Mutating an antibody Fv against a plant proteasome subunit

The starting design was an antibody Fv set against a largely helical surface of 26S proteasome non-ATPase regulatory subunit 8-like protein A, from flowering plants (Mesangiospermae). All structures and outcomes described here were computed, and none was measured.

Target sequence: MDPKLTEVSQLFQRFKTAFLRSDFDTCTTFLSQLKVSLTQFRSLPPLFEDTPNAIRELNLARDIYEHAVVLSVKTEDQDAFERDFFQLKPYYTDAG

Starting design: VH: QVQLQESGAGLVKPSETLSLTCGVAGGSISGYFSSWIRQPPGKGLEWIGEIKNSDNTNYNPSLKSRVTISVDTSKSQFSLKLSSVTAADTAVYYCARPLDDPLEGGIFAYWGQGTLVTVSS VL: DIQMTQSPSILSASVGDRVTITCRASQSIGIDLAWYQQKPGKAPTLVIYDASTLQSGVPSRFSGTESGTEFTLTISSLQPDDFATYYCQQYGGLPLTFGQGTKLEIK

Here is the predicted structure of the unmutated complex.
């Protein structure tokens, strides 16, 4: 419904397709784009603003970062793991 | 302009191994999921499998126990081996490569002309 | 496996007709659907990808739409070159799967 939410959801679907294929180089490329696109959503940590699509935005972002953490394990990238896990934690502890 | 060409024996005896090679010209195979796809005479298309590199292959589960796909980037070639063939494996075999963009694969913009492989005693 | 069901199996039409071919996925594939045209003795050629994006060089009379798990290929004014067999193919999951085909033939 919201164009920005739709755009991010479609890009994440492409990430998930690449992830299914174990195409982790392509996953890394899409993840970089996804992280930039997520900055458009004010409902996400740390702001947690109440927006019309806040629940959908939060759920989508959590799912993206969950996949990002798994990707860092698959690629054995310790620094990415620590960064992405740090970004993921507020979705479990601070969700408002 | 990316061009693909299949080569290999057109006649294979039952229980033996079907072996084909796809040569790629006018473009790279590095970084793309290249596929083998087959079509029995007068029937539809069946995806056999794909390869990006030696660590990244995916096979149709219906054929997985009998299929090996490999790539040689220095020769710009990828290959198909299908073991223990029967008459049911008689088909036109195509190699295919995806669009340059987007990078995720599975959208076959470039096809070889196809080669008929007949399995017969 | 994601099953792709095409209809009709055979479509008879005349030059100038508007024709539609449908493809239904057995589960959600988003927009990860391509359409191919195949003429006798030739390899398939890509017509549409991402459900509605026209491949370079394909005439604008071809279009694609999606609604949920139902996808359509439309030819707005059929030309002699358009008589062929059409296949849909999903790439939203593995294995990649094709519909069984629709033969578009002259009435």
């Amino acid at each position: 419904m919201d164009p920005k939410l739709t755009e991010v959801s479609q890009l994440f679907q492409r990430f998930k397709t690449a992830f299914l294929r174990s195409d982790f180089d392509t996953c890394t490329t899409f993840l970089s784009q996804l992280k930039v696109s997520l900055t458009q959503f004010r409902s996400l940590p740390p702001l947690f603003e109440d927006t019309p699509n806040a629940i959908r935005e939060l759920n989508l972002a959590r799912d993206i970062y969950e996949h990002a953490v798994v990707l860092s394990v698959k690629t054995e990238d310790q620094d990415a793991f620590e960064r992405d896990f740090f970004q993921l934690k507020p979705y479990y502890t601070d969700a408002g | 302009q990316v061009q693909l060409q299949e080569s290999g024996a057109g006649l294979v005896k039952p229980s033996e191994t079907l072996s084909l090679t796809c040569g790629v010209a006018g473009g790279s195979i590095s970084g793309y999921f290249s596929s083998w796809i087959r079509q029995p005479p007068g029937k539809g298309l069946e995806w056999i499998g794909e390869i990006k590199n030696s660590d990244n292959t995916n096979y149709n589960p219906s054929l997985k126990s009998r299929v090996t796909i490999s790539v040689d980037t220095s020769k710009s070639q990828f290959s198909l081996k299908l073991s223990s063939v029967t008459a049911a494996d008689t088909a036109v075999y195509y190699c295919a490569r995806p669009l340059d963009d987007p990078l995720e694969g599975g959208i076959f913009a470039y096809w070889g002309q196809g080669t008929l492989v007949t399995v017969s005693s | 496996d994601i099953q792709m069901t095409q209809s009709p199996s055979i479509l008879s039409a005349s030059v100038g007709d508007r024709v539609t071919i449908t493809c239904r996925a057995s589960q959600s594939i988003g927009i990860d659907l391509a359409w191919y045209q195949q003429k006798p003795g030739k390899a398939p050629t890509l017509v549409i990808y991402d459900a509605s994006t026209l491949q370079s060089g394909v005439p604008s009379r071809f279009s694609g739409t999606e609604s949920g798990t139902e996808f359509t290929l439309t030819i707005s004014s059929l030309q002699p070159d358009d008589f062929a067999t059409y296949y849909c193919q999903q790439y939203g999951g593995l294995p990649l799967t094709f519909g069984q085909g629709t033969k578009l033939e002259i009435k």

Numbering is sequential along each chain, and residues without a heavy-chain or light-chain label belong to the target.

In the starting model, Arg21 formed a salt bridge with heavy-chain Glu50 and lay against both heavy-chain Phe33 and light-chain Leu94, which also touched Leu20. In the adjoining target loop, heavy-chain Asn56 hydrogen-bonded to the Ser22 backbone, while Asp23 met heavy-chain Phe33 and paired with heavy-chain Lys52. Back along the helix, Arg14 made salt bridges with heavy-chain Glu104 and light-chain Asp50, and Thr17 hydrogen-bonded to light-chain Asp32. Each round mutated the best design so far, called the template, and was judged against it.

1. Light-chain leucine 96, which grazed Arg21 from CDR-L3, was changed to tyrosine. With this mutation, predicted affinity fell, and the template was kept. The variant could not be placed on the target with confidence, so its contacts offered no explanation.

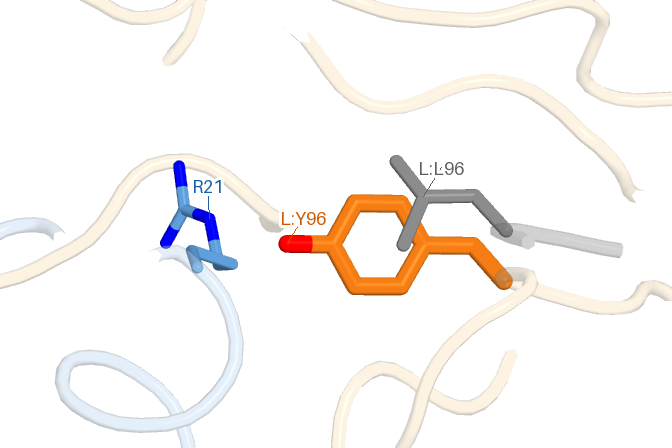
Light-chain leucine 96 to tyrosine beside Arg21, with the old side chain gray, the new one orange and the target blue. In every panel, a dashed line is a polar contact in that particular model; the description keeps to bonds found in a majority of the models.

2. Heavy-chain leucine 99, a CDR-H3 residue with no persistent target contact, was changed to serine. When the binder carried serine, its predicted affinity rose, and the variant became the template. Serine made no lasting contact either, but heavy-chain Leu103 now lay against Thr29 and Phe30, and the heavy-chain Gly105 backbone hydrogen-bonded to Arg21. Some contacts lapsed, including the salt bridge from heavy-chain Glu104 to Arg14. The benefit was probably indirect, with the smaller residue letting the loop settle differently.

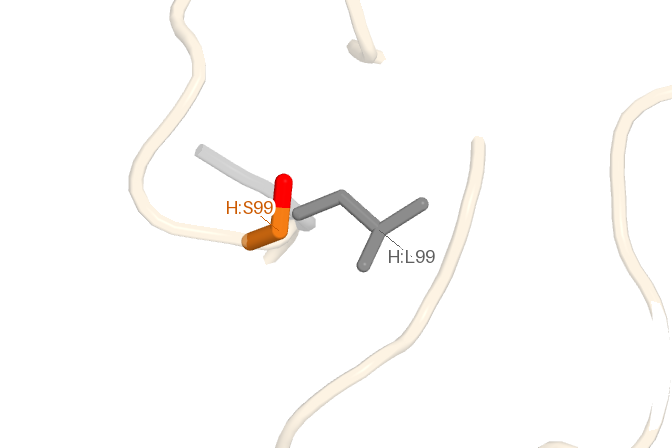
Heavy-chain leucine 99 to serine, with no target residue near enough to draw.

3. Light-chain leucine 94, resting against Leu20 and Arg21 in CDR-L3, was changed to asparagine. This hurt predicted binding and was discarded. Asparagine only brushed those residues, and although hydrogen bonds formed elsewhere, light-chain Gly92 lost its backbone bonds to Gln13 and Thr17. A polar amide seemed a poor substitute for leucine against a hydrophobic side chain and the aliphatic stem of an arginine.

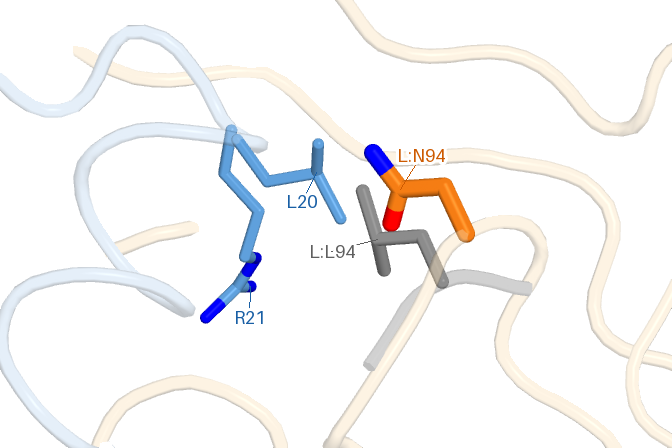
Light-chain leucine 94 to asparagine, with Leu20 and Arg21.

4. Three mutations came together: heavy-chain serine 54 to proline in CDR-H2, light-chain threonine 53 to isoleucine in CDR-L2, and light-chain proline 95 to leucine in CDR-L3. None of the original residues consistently touched the target. Modelled engagement was comparable to that of the template, which was retained. The replacements also stayed out of contact, and losing the bond from heavy-chain Gly105 to Arg21 carried no evident net cost.

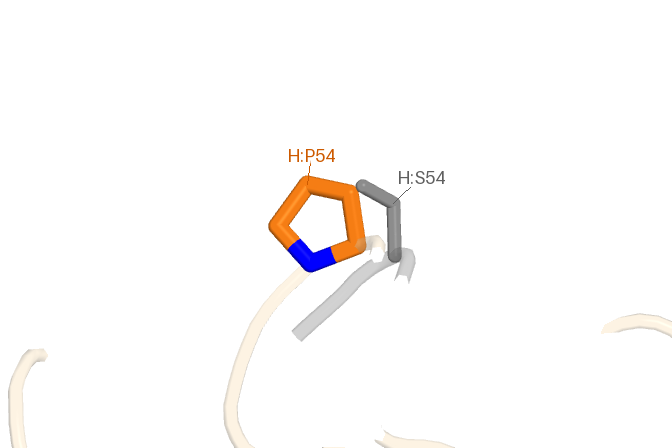
Heavy-chain serine 54 to proline, with no target residue within drawing range.

5. In CDR-H3, heavy-chain proline 98 was changed to glutamate, glutamate 104 to arginine, and glycine 106 to proline. Of the three original residues, only the glycine reached the target, lightly touching Arg21. The result for predicted binding was a gain, and all three mutations entered the template. Heavy-chain Glu98 formed a salt bridge with Arg21 and heavy-chain Pro106 packed against it, whereas heavy-chain Arg104 merely grazed Arg14. Hydrogen bonds also appeared between heavy-chain Asn58 and the Arg21 backbone, and between the CDR-L1 backbone and Gln10 and Gln13. Fuller enclosure of Arg21 was a plausible cause, though this round could not apportion the credit.

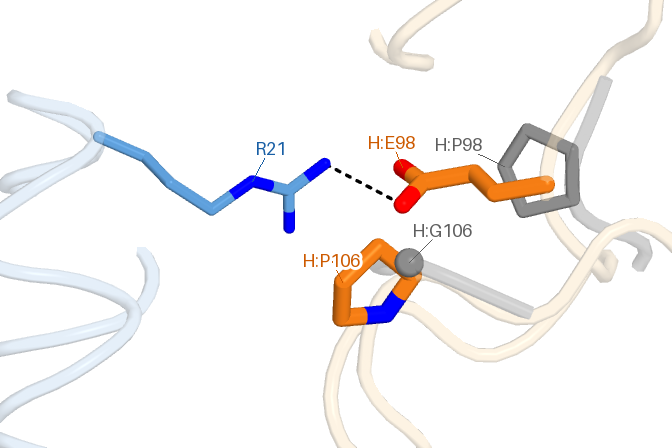
Heavy-chain glycine 106 to proline and proline 98 to glutamate, with Arg21.

6. Heavy-chain phenylalanine 33, whose ring lay against Arg21 and Asp23 in CDR-H1, was changed to glutamate. The mutation yielded a much looser binder in the prediction and was rejected. Glutamate scarcely reached Arg21, and heavy-chain Glu98 lost its salt bridge to that residue. The site apparently needed the ring's broad packing surface, which an additional acid could not supply.

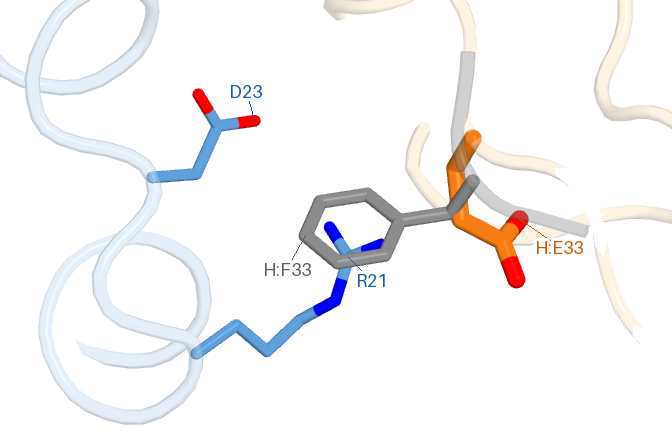
Heavy-chain phenylalanine 33 to glutamate, with Arg21 and Asp23.

7. Heavy-chain proline 106, packed against Arg21, was returned to glycine. With this reversal, computed affinity dropped, so proline stayed. Glycine made only glancing contact with Arg21, and light-chain Asp32 lost its hydrogen bond to Gln13 and its packing against Arg14. This isolated a contribution from the proline introduced in round 5, probably through direct packing, a stiffer loop, or both.

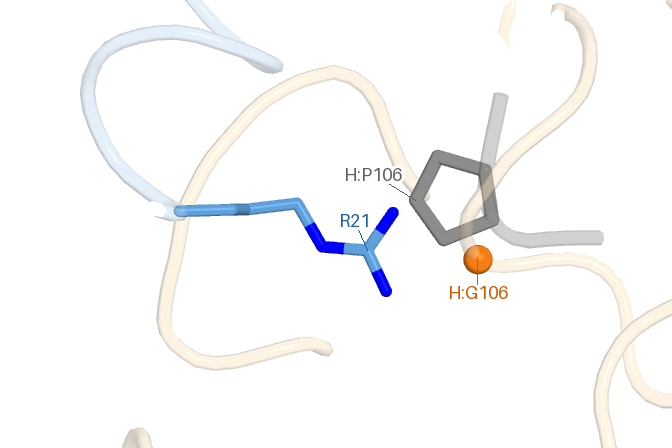
Heavy-chain proline 106 to glycine, with Arg21.

8. Light-chain glycine 30, whose backbone hydrogen-bonded to Gln13 from CDR-L1, was changed to histidine. When the binder carried histidine, its predicted affinity held steady, and the template was unchanged. The ring lay against Ser9, Gln10 and Gln13, but the flanking light-chain Ile29 and Ile31 lost their backbone bonds to the glutamines. New contacts seemed to have been traded about evenly for old ones.

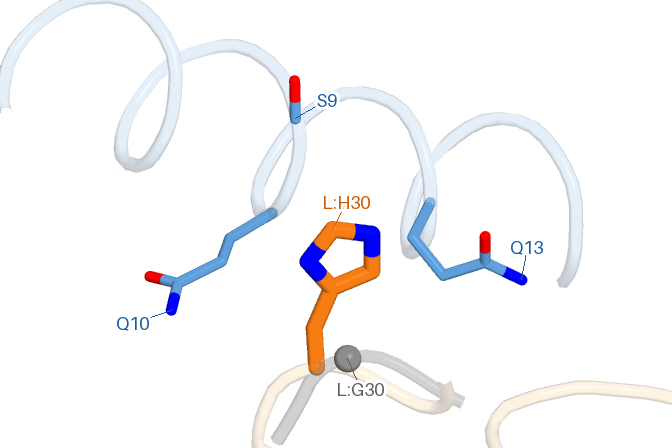
Light-chain glycine 30 to histidine, with Ser9, Gln10 and Gln13.

9. Heavy-chain asparagine 56 was changed to tyrosine, asparagine 58 to alanine, and arginine 104 to tyrosine. Both CDR-H2 asparagines had hydrogen-bonded to the backbone of Arg21, the first also to that of Ser22, while the arginine had skimmed Arg14. The combination hurt predicted binding and was dropped. Heavy-chain Tyr56 packed against Arg21 and Ser22 without those bonds, heavy-chain Ala58 lost contact, and heavy-chain Tyr104 remained marginal. Removing amides suited to an exposed backbone was a likely cost, although no mutation was tested alone.

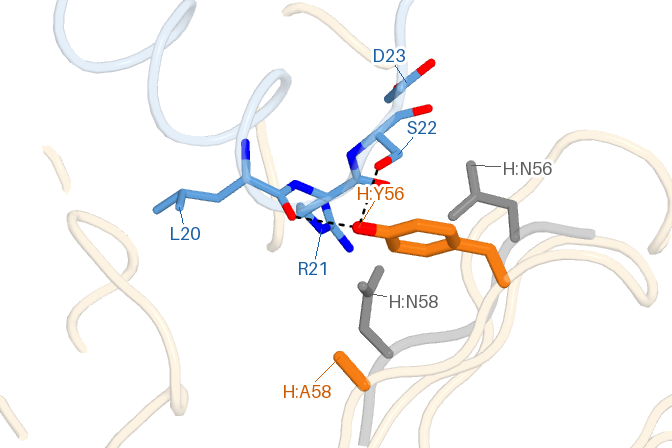
Heavy-chain asparagine 56 to tyrosine and asparagine 58 to alanine, with Leu20, Arg21, Ser22 and Asp23.

10. This round combined heavy-chain leucine 103 to asparagine, heavy-chain glycine 105 to aspartate, and light-chain isoleucine 31 to tyrosine. The leucine had covered Thr29 and Phe30, the glycine had grazed Arg21, and the isoleucine had held Gln10 through packing and a backbone hydrogen bond. Modelled engagement was reduced, and the template stood. Heavy-chain Asp105 gained a salt bridge to Arg14, but heavy-chain Asn103 only brushed Arg14 and Phe30, and light-chain Tyr31 hardly met Gln10. The losses together appeared to outweigh the new charge pair.

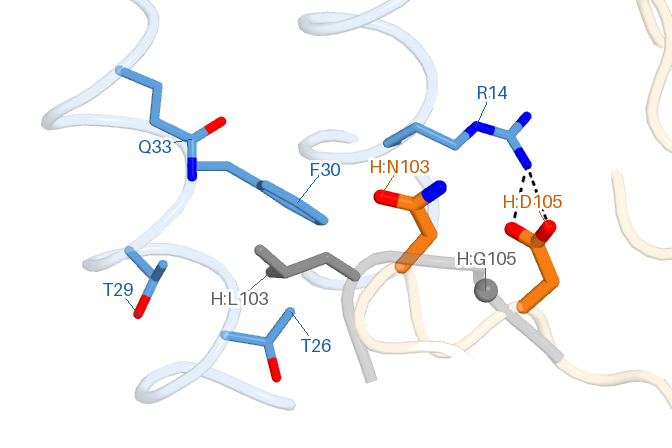
Heavy-chain leucine 103 to asparagine and glycine 105 to aspartate, with Arg14, Thr26, Thr29, Phe30 and Gln33.

11. Heavy-chain leucine 103, lying against Thr29 and Phe30, was changed on its own to glutamate. The result for predicted binding was parity with the template, which kept its leucine. Glutamate preserved the packing against Phe30 and hydrogen-bonded to Gln33, perhaps compensating for the lost Thr29 contact. The position therefore did not seem to demand a strictly hydrophobic residue.

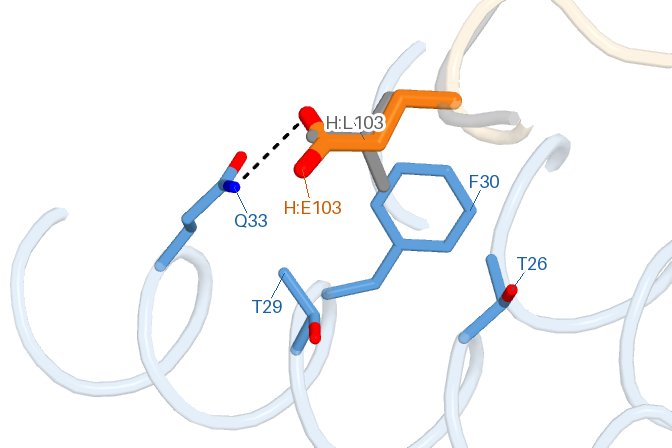
Heavy-chain leucine 103 to glutamate, with Thr26, Thr29, Phe30 and Gln33.

12. Heavy-chain proline 106, in contact with Arg21, was changed to leucine. This yielded a binder predicted to be far looser, and proline was retained. Leucine still packed against Arg21, but light-chain Ile29 and Asp32 lost their hydrogen bonds to Gln13. Since both a smaller and a larger residue had fared worse, proline's compact shape and constrained backbone probably mattered beyond simple contact.

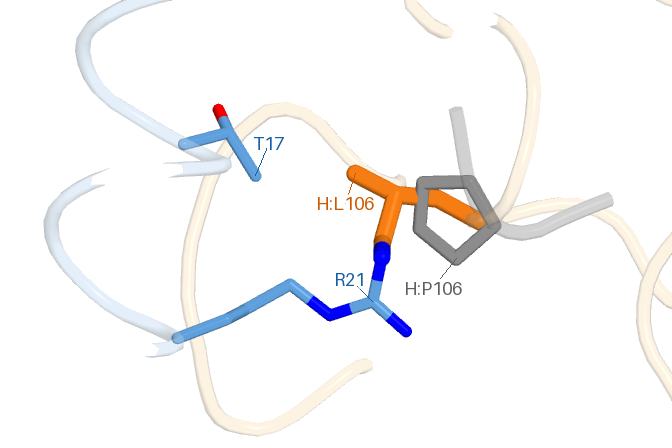
Heavy-chain proline 106 to leucine, with Thr17 and Arg21.

13. Light-chain aspartate 32 in CDR-L1 was changed to tyrosine. It had hydrogen-bonded to Gln10 and Gln13 and formed a salt bridge with Arg14. With tyrosine, predicted affinity declined, and the mutation was not kept. The new residue lay against all three and bonded to the Gln10 backbone, but could not pair with the arginine's charge. This polar patch seemed better served by a small acid than by aromatic bulk.

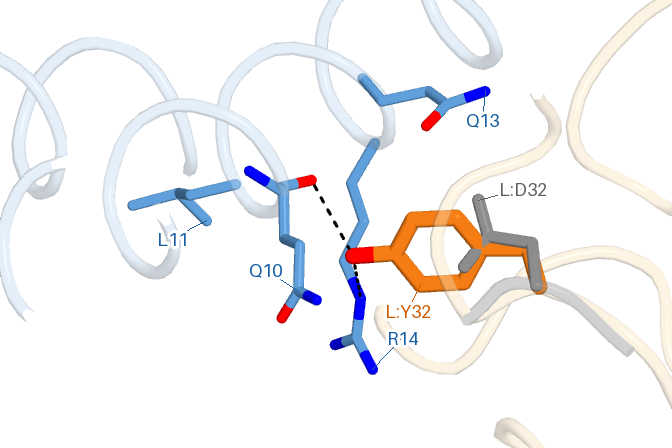
Light-chain aspartate 32 to tyrosine, with Gln10, Leu11, Gln13 and Arg14.

14. Light-chain isoleucine 31 was changed to leucine, glycine 92 to glutamate, and glycine 93 to tyrosine. The isoleucine had held Gln10, while in CDR-L3 the first glycine had bonded to Thr17 through its backbone and the second had grazed it. When the binder carried all three, its expected affinity fell, leaving the template in place. Light-chain Leu31 lost contact, light-chain Glu92 bonded to Gln13 instead of Thr17, and light-chain Tyr93 only skimmed Leu20. The light chain may have fitted the helix less closely, but the individual effects could not be separated.

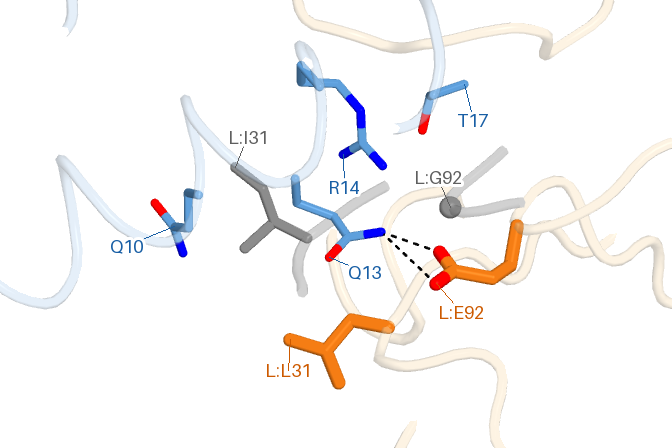
Light-chain glycine 92 to glutamate and isoleucine 31 to leucine, with Gln10, Gln13, Arg14 and Thr17.

15. Heavy-chain phenylalanine 33, spanning Arg21 and Asp23, was changed to aspartate. This badly hurt predicted binding and was rejected. Aspartate formed a salt bridge with Arg21 but sat close to the like-charged Asp23. Considered alongside the glutamate variant, it suggested that lost ring packing was the common cost, with repulsion possibly adding to it.

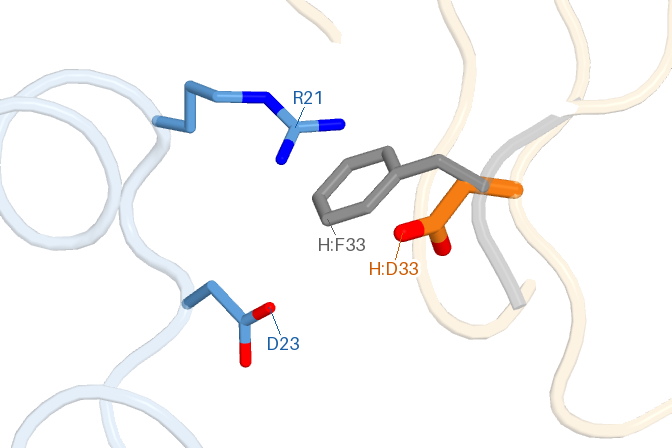
Heavy-chain phenylalanine 33 to aspartate, with Arg21 and Asp23.

16. Heavy-chain lysine 52, the CDR-H2 salt-bridge partner of Asp23, was changed to tyrosine. Modelled engagement was greatly reduced, and lysine stayed. Tyrosine found no stable contact, and CDR-L1 hydrogen bonds to Gln10 and Gln13 also disappeared. The charge pair may thus have helped to position the whole Fv.

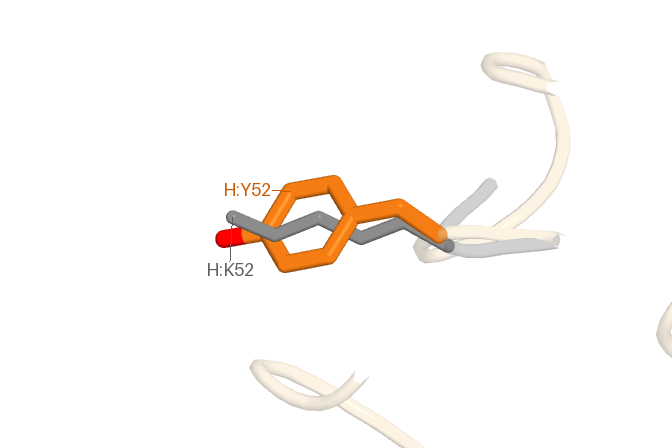
Heavy-chain lysine 52 to tyrosine, with the old binder superimposed on the new pose and no target residue near enough to draw.

The best design was the template established in round 5, carrying heavy-chain leucine 99 to serine, proline 98 to glutamate, glutamate 104 to arginine and glycine 106 to proline. Its predicted binding was far better than that of the starting design, and its interface was modelled with moderate confidence.

Final design: VH: QVQLQESGAGLVKPSETLSLTCGVAGGSISGYFSSWIRQPPGKGLEWIGEIKNSDNTNYNPSLKSRVTISVDTSKSQFSLKLSSVTAADTAVYYCARESDDPLRGPIFAYWGQGTLVTVSS VL: DIQMTQSPSILSASVGDRVTITCRASQSIGIDLAWYQQKPGKAPTLVIYDASTLQSGVPSRFSGTESGTEFTLTISSLQPDDFATYYCQQYGGLPLTFGQGTKLEIK

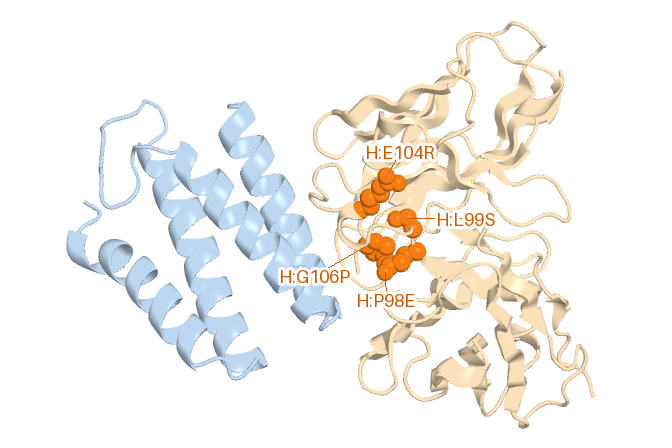
The final complex, with the target pale blue, the binder pale orange and the side chains that differ from the start as orange spheres.

The predictions favored a binder that surrounded Arg21 with both charge and packing: acids at heavy-chain 50 and 98, phenylalanine at heavy-chain 33, proline at heavy-chain 106 and a hydrophobic leucine at light-chain 94. Beside it, they favored lysine at heavy-chain 52 for Asp23 and, less certainly, asparagines at heavy-chain 56 and 58 for the target backbone. Along the helix, the preferred arrangement placed aspartates at light-chain 32 and 50 against Arg14 and left the light-chain backbone within reach of Gln10, Gln13 and Thr17. Serine was preferred to leucine at heavy-chain 99 despite making no steady contact, while heavy-chain 103 accepted either leucine or glutamate against Phe30. The changes to avoid were acids at heavy-chain 33, glycine or leucine at heavy-chain 106, asparagine at light-chain 94, and tyrosine in place of the charged residues at heavy-chain 52 and light-chain 32.